# Reading a Binder Through Its Changes: A 72-Residue Minibinder Against Exportin-2

The target is the Exportin-2 central domain-containing protein from *Zea mays*; the sequence used may be one domain of it.

Target sequence: MYQMMQPQIDILLFEIIFPLMCFNDNDQKLWEEDPHEYVRKVYDIIEDLYSPRTAAMDFVSELIRKRGKNNLQKFIHFIVDIFRRYDEAPADLKPYRQKDGALLAIGTLCDKLKQT

Starting binder sequence: PIRRMLRLMPLFPIGVARVRSIADQIYEASKSGSPRAKRRHRALVLELRIVNKINFRILDEFDEAAEEAANN

In silico complex, binder last:
């Protein structure tokens, strides 16, 4: 009965939150077009508050902290599968956005892995 | 504690649906660069953070009730 929450947690993590971590194609374009504005944006703490990627990172960190044993393993397998699909995909079909999200997720997980 | 678990149980899927709706609206707001769309985008990200906190509170209270039930 009290384990009924996990299917909804899986939906939230993999179908909603992870795609938000992938939401940042504009940062590479901004760096290429206006490096001074990119640097200013990176140091803008107000901009961090309003970033969908940062909100998603904060969710993942909290989920791992509170329910990390099973969810960490599931999330790692999900990330590894993304890198495998990226490596195996033809150049015109590579899931670059998903790979970028997975790289961000690894950075988030590094702190949790050091704590365990 | 069983009654509290039963009361909390339907709140989490509602919270997940709210996060999905907010995420969809964030993607929609990101399509425009207008000042109005940028303000909406920022408000939606704040709402996302609030709803995420509420969802974690629901999980915490459910886990507490489940632990109480197991100890009794």
């Amino acid at each position: 009965m009290y384990q009924m929450m996990q299917p909804q947690i899986d939906i939230l993590l993999f179908e909603i939150i992870f795609p938000l971590m992938c939401f940042n194609d504009n940062d590479q374009k901004l760096w290429e077009e206006d490096p001074h504005e990119y640097v200013r944006k990176v140091y803008d703490i107000i901009e961090d508050l309003y970033s969908p990627r940062t909100a998603a990172m904060d969710f993942v960190s909290e989920l791992i902290r509170k329910r990390g044993k099973n969810n960490l393993q599931k999330f790692i397998h999900f990330i590894v599968d993304i890198f495998r699909r990226y490596d195996e995909a033809p150049a015109d079909l590579k899931p670059y956005r998903q790979k970028d999200g997975a790289l961000l997720a690894i950075g988030t997980l590094c702190d949790k892995l050091k704590q365990t | 504690p069983i009654r509290r678990m039963l009361r909390l149980m339907p709140l989490f899927p509602i919270g997940v649906a709210r996060v999905r709706s907010i995420a969809d609206q964030i993607y929609e707001a990101s399509k425009s660069g207008s000042p109005r769309a940028k303000r909406r985008h920022r408000a939606l990200v704040l709402e996302l953070r609030i709803v995420n906190k509420i969802n974690f509170r629901i999980l915490d209270e459910f886990d507490e009730a489940a632990e109480e039930a197991a100890n009794n």

Structures and binding changes alike were computed, and no experiment has confirmed them.

## 1. R20V/L59V

This variant changed R20, in the binder's first helix, and L59, in its second, both to valine. It was predicted to bind worse than the starting design, which stayed the incumbent. R20 had paired its positive charge with target E15 while packing on I16; V20 kept only the I16 contact. V59 still touched target M5 but traded I9 for R67. The lost charge pair and the smaller side chain at 59 may both have cost something.

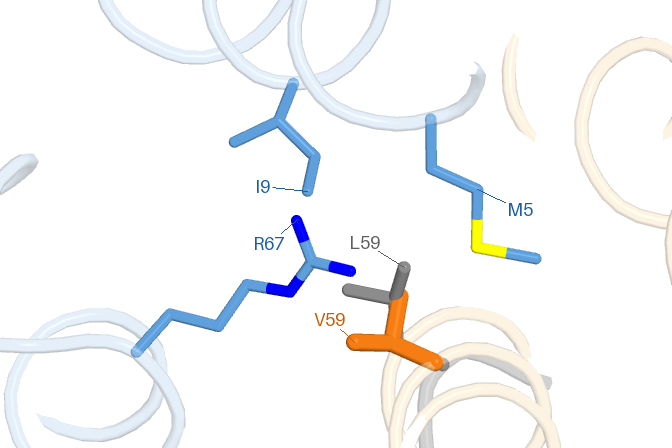
Binder L59V beside target M5, I9 and R67, with the old side chain in gray, the new one in orange and the target's residues in blue. The close-ups each come from a single predicted structure, whose polar contacts are dashed; only those that persist from model to model count as bonds in the text.

## 2. V19A/L46I

Here V19 on helix 1 became alanine and L46 on helix 2 became isoleucine. The variant was predicted to bind about as well as the incumbent, which was kept. V19 had packed on target L12, and the smaller A19 made only light contact with L12 and I16. I46 held the same two neighbors as leucine, L49 and Y50, probably because the two side chains are alike in size and greasiness.

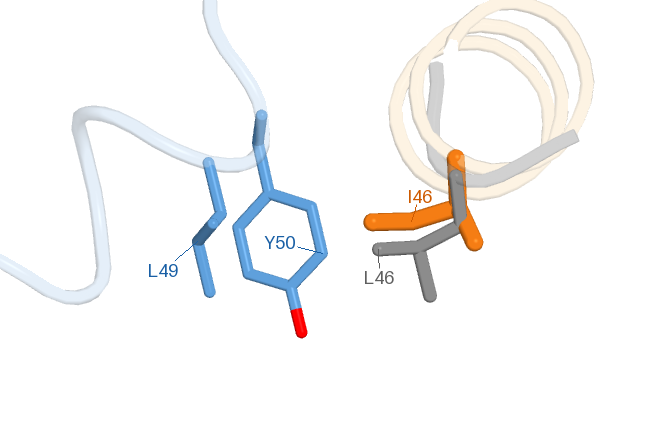
Binder L46I beside target L49 and Y50.

## 3. L46F/D60T

Position 46 changed again, this time to phenylalanine, while D60, further along helix 2, became threonine. This was a poorer predicted binder, and the incumbent stayed. F46 lost its hold on target L49 and Y50, perhaps because the bulkier ring did not fit where leucine had. D60 had formed a salt bridge with K66, and the uncharged T60 made no lasting contact. The two losses came together, so neither can be blamed alone.

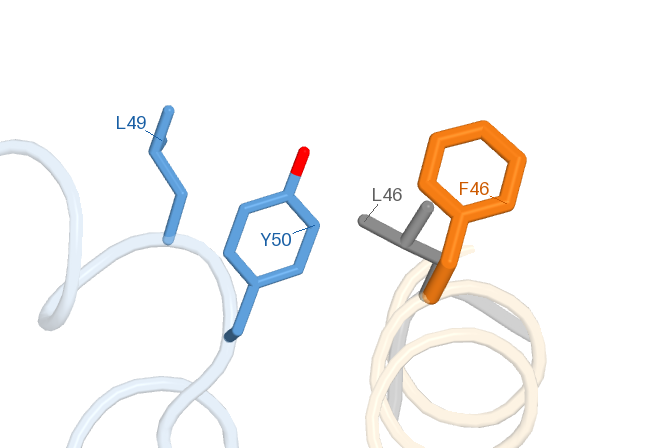
Binder L46F beside target L49 and Y50.

## 4. V45K/D60E

In helix 2, V45 became lysine and D60 became glutamate, which keeps the negative charge. The variant was predicted to bind far worse, and it was dropped. V45 had nestled against target Y50, S51 and P52. With the changes in place, the model could not settle on a reliable way for the two proteins to dock, so there are no new contacts to read. A charged lysine in place of a small greasy side chain is a plausible cause.

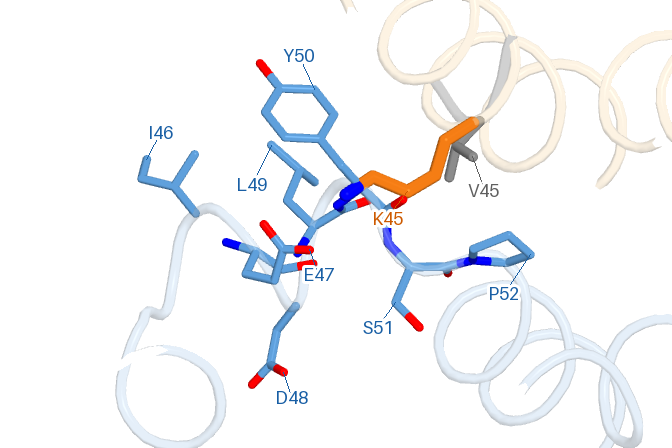
Binder V45K, laid onto the earlier design's pose, beside target residues I46 through P52.

## 5. F56E/D60K

Two helix 2 positions swapped character: F56 became glutamate and D60 became lysine. Predicted binding was about the same, and the incumbent was kept. F56 had packed on target F59, E62 and L63; E56 kept the first two but sat near E62, a like charge. K60 gave up the salt bridge with K66 and only grazed it. On charge alone this looks unfavorable. New contacts from binder F12 to target L12 and from L59 to R67 may have compensated, but the contacts do not settle it.

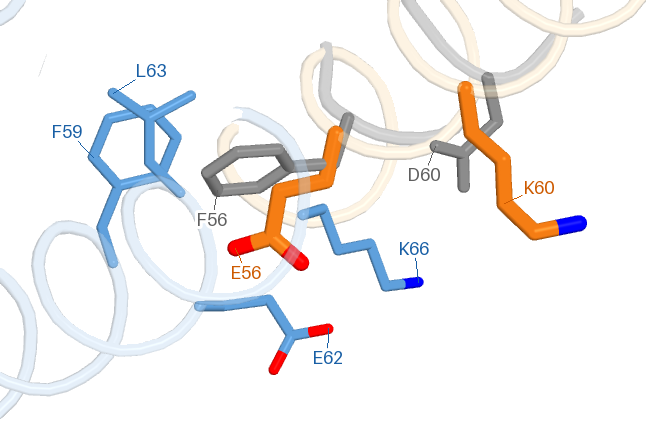
Binder F56E and D60K beside target F59, E62, L63 and K66.

## 6. R20W/R49V

Two arginines were replaced, R20 on helix 1 by tryptophan and R49 on helix 2 by valine. The result was predicted to bind far worse, so the incumbent stood. W20 packed on target I11 and I16 but could not replace the salt bridge with E15. R49 had paired with D58, hydrogen-bonded to the backbone of D48 and L49, and packed on L49 and A55. V49 only brushed A55. Losing two charged partnerships at once likely hurt, though their shares cannot be separated.

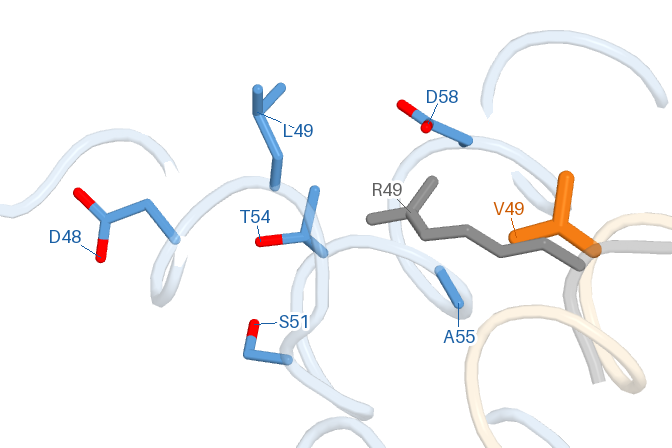
Binder R49V beside target D48, L49, S51, T54, A55 and D58.

## 7. F12W/D60N

On helix 1, F12 became tryptophan; on helix 2, D60 became asparagine. Predicted binding got worse, and the incumbent remained. W12 held on to target M5, Q8 and I9, and added packing on L12 and a hydrogen bond to Q8. N60 still packed on K66 but, being uncharged, lost the salt bridge. Nearby, P13 let go of Q8. The larger ring gained contacts without a predicted gain in binding, and the contacts do not fully explain why.

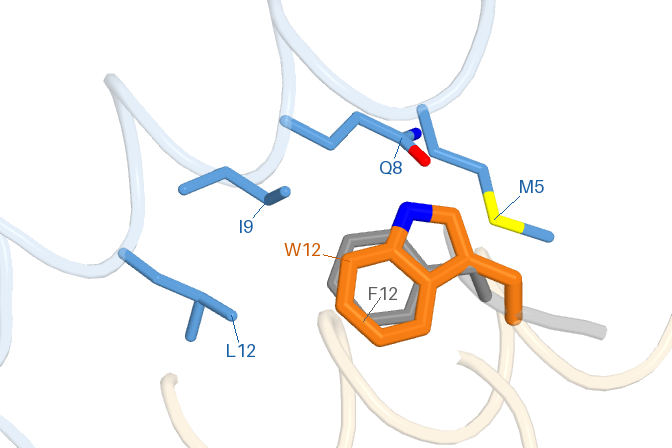
Binder F12W beside target M5, Q8, I9 and L12.

## 8. M5Y/P13E

Near the start of helix 1, the binder's M5 became tyrosine and P13 became glutamate. The variant was predicted to bind about equally well, and the incumbent was kept. The binder's M5 had no steady partner, while Y5 packed on target M1. E13 stayed against target Q8, as the proline had. Q8 is polar but uncharged, which may be why it accepted either neighbor.

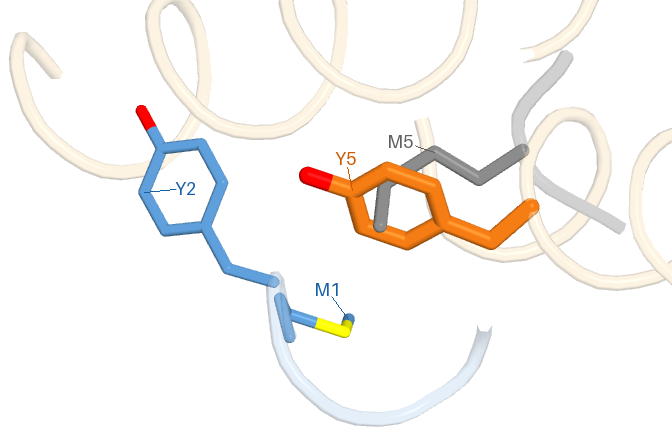
Binder M5Y beside target M1 and Y2.

## 9. F12L/L48F

F12 changed once more, now to leucine, and L48 on helix 2 became phenylalanine. There was no clear predicted change in binding, and the incumbent carried on. L12 in the binder still packed on target M5 and Q8 but lost I9. F48 reached I17, L20 and A55, where leucine had made only light contact with the last two. The larger side chain at 48 may have made up for the smaller one at 12.

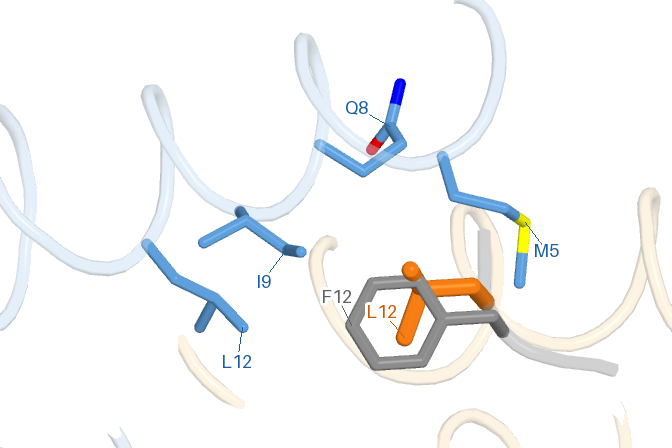
Binder F12L beside target M5, Q8, I9 and L12.

## 10. P13N/R42K

P13 on helix 1 became asparagine, and R42 on helix 2 became lysine. Predicted binding again held level, and the incumbent was not replaced. N13 kept the contact with target Q8, and K42 kept the one with Y50. Lysine preserves arginine's positive charge and long reach, a likely reason the swap was tolerated.

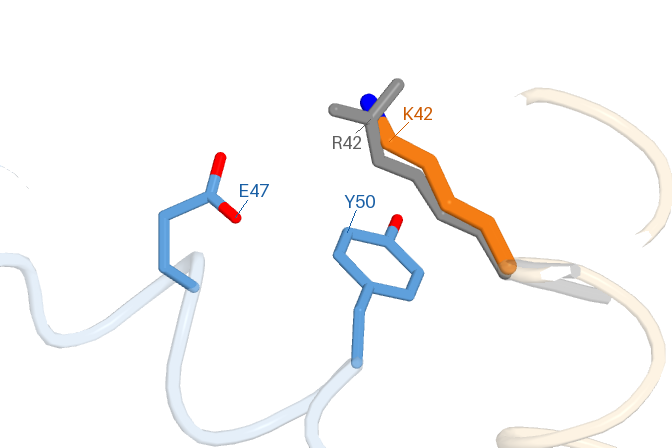
Binder R42K beside target E47 and Y50.

## 11. L6P/I14G

Both changes fell on helix 1: L6 became proline and I14 became glycine. This was a better predicted binder, and it became the new incumbent. Neither position touched the target steadily before or after. Elsewhere, binder F12 gained packing on target L12, and V16 gained packing on Q8. The benefit may be indirect, but the contacts do not show how it arose or which change mattered.

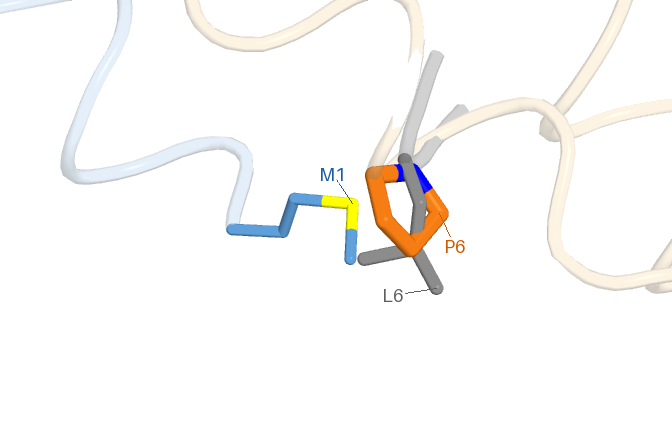
Binder L6P beside target M1.

## 12. H41L/F56Y

Starting from the new incumbent, two helix 2 residues changed: H41 to leucine and F56 to tyrosine. The variant was predicted to bind far worse and was set aside. H41 had packed on target P52, which L41 hardly reached. Y56 kept F59, E62 and L63 and added hydrogen bonds to the backbone of F59 and L63. Those extra bonds did not bring better predicted binding, and the contacts give no clear reason for so large a drop.

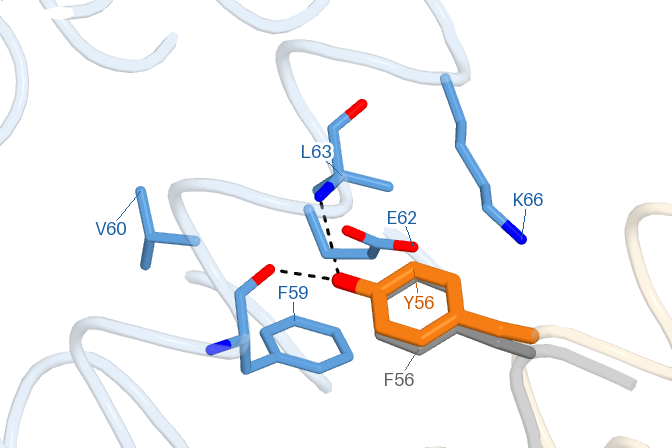
Binder F56Y beside target F59, V60, E62, L63 and K66.

## 13. L59Y/F62D

Toward the end of helix 2, L59 became tyrosine and F62 became aspartate. Predicted binding was far worse, leaving the incumbent in place. Y59 kept leucine's partners, target M5, I9 and R67, and its backbone hydrogen-bonded to R67. F62 had packed on target M5, but D62 only skimmed M1. Binder F12 also lost Q8 and I9. A charged aspartate suits a greasy methionine poorly, which may explain part of the fall.

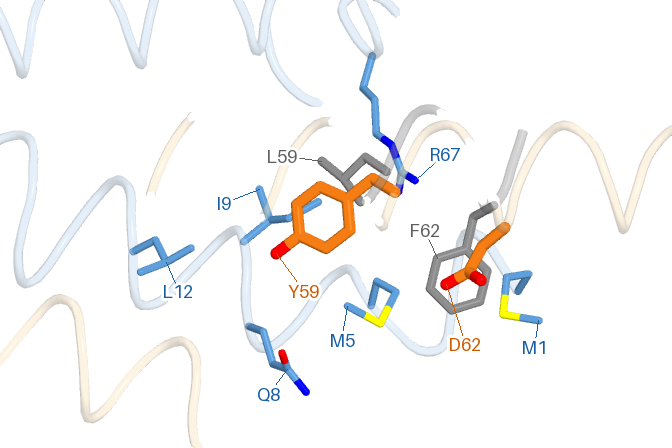
Binder L59Y and F62D beside target M1, M5, Q8, I9, L12 and R67.

## 14. P10A/S30G

P10 on helix 1 became alanine, and S30, at the far end of that helix, became glycine. The variant was predicted to bind better and took over as incumbent. Position 10 had no steady target contact either way. S30's backbone had hydrogen-bonded to target N26, while G30 barely met it. Binder Y27 now packed on N24 and N26, perhaps helped by the smaller neighbor at 30, though the pair was never split.

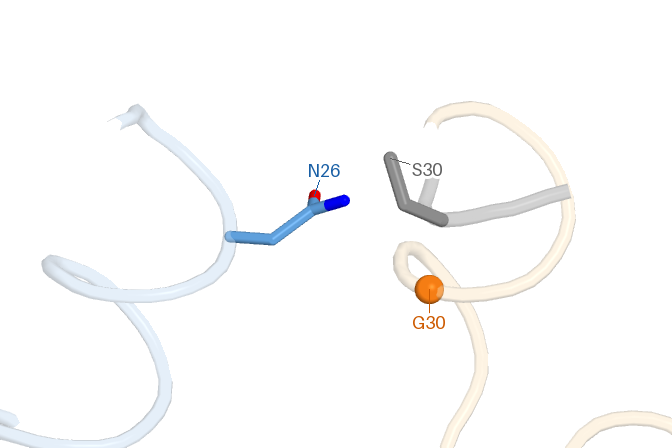
Binder S30G beside target N26.

## 15. F12W/N52Q

Tryptophan returned at position 12, joined by glutamine for N52 on helix 2. This variant was predicted to bind far worse, and the incumbent held. W12 kept target M5, Q8 and I9 and added L12, while P13 and V16 both lost Q8. Q52 still packed on F59, as asparagine had. The bulkier ring may have disturbed its helix 1 neighbors, but the contacts do not account for the size of the drop.

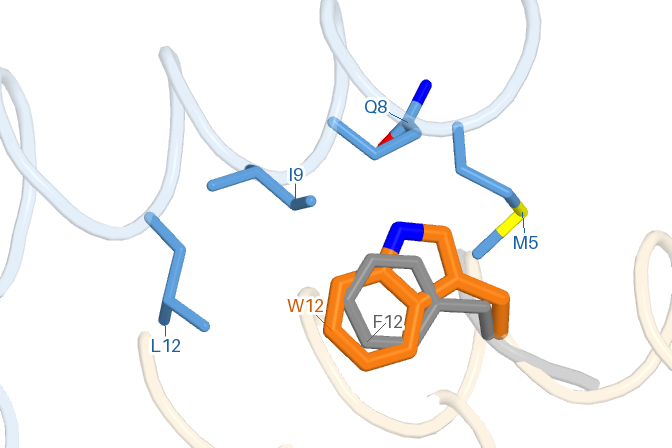
Binder F12W, as paired with N52Q, beside target M5, Q8, I9 and L12.

## 16. R42I/N52R

On helix 2, R42 became isoleucine and N52 became arginine. Predicted binding fell far below the incumbent's, so the variant was not kept. I42 still packed on target Y50. R52 kept F59 and formed salt bridges with D58 and E62. Binder Y27, however, lost its contacts with N24 and N26, gaining only a hydrogen bond to D25. The new charge pairs evidently did not offset whatever was lost, and the contacts leave the main cause open.

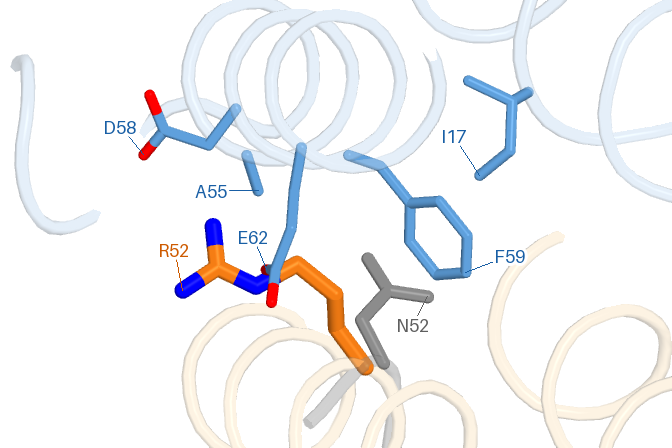
Binder N52R beside target I17, A55, D58, F59 and E62.

## 17. F12W/F56H

F12 became tryptophan again, this time with F56 changed to histidine. It was a poorer predicted binder, and the incumbent stayed. W12 kept target M5, Q8 and I9, but P13 and V16 lost Q8. H56 held F59, E62 and L63 and added hydrogen bonds to R67 and to the backbone of F59. As neither side chain lost its own partners, the weaker prediction may owe something to the contacts lost around position 12.

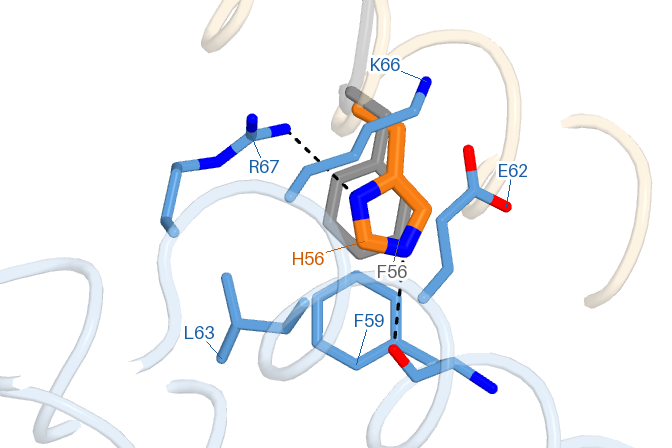
Binder F56H beside target F59, E62, L63, K66 and R67.

## The final design

The overall best was the variant from trial 14, which carries L6P, P10A, I14G and S30G. It was predicted to bind far better than the starting design.

Final binder sequence: PIRRMPRLMALFPGGVARVRSIADQIYEAGKSGSPRAKRRHRALVLELRIVNKINFRILDEFDEAAEEAANN

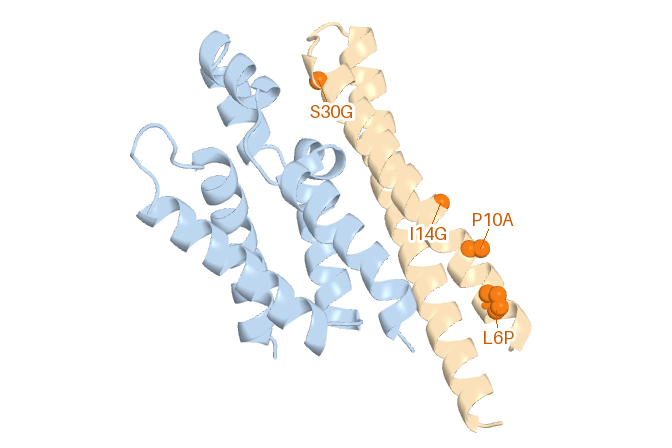
The whole final complex, with the target in pale blue, the binder in pale orange and the side chains that differ from the start as orange spheres.

## What this target wants from a binder

The predictions favor a greasy stripe along both binder helices. On helix 2, V45 and L46 cover target L49 through P52: isoleucine was tolerated at 46, while phenylalanine there and lysine at 45 came in weaker pairs. L59 and F62 meet target M5, and nonpolar side chains look safest there. On helix 1, F12 sits among M5, Q8 and I9. Leucine passed in one pair, but tryptophan appeared in three weaker ones.

Charge matters where it has a partner. Keeping R20 opposite E15 and R49 opposite D58 is favored, since every variant that lost either pairing did worse, though always with a second change. D60 pairs with K66, yet D60K passed alongside F56E, so that bridge is not clearly essential. At 56, phenylalanine is the safe choice; tyrosine and histidine came in weaker pairs despite added hydrogen bonds.

Some positions look forgiving: P13 accepted glutamate or asparagine, and R42 accepted lysine. Both predicted gains came from pairs of changes mostly away from direct contact, on helix 1, so residues outside the interface deserve attention too. What to avoid is charge against the greasy stripe, oversized rings at 12 and 46, and the assumption that more contacts mean tighter predicted binding.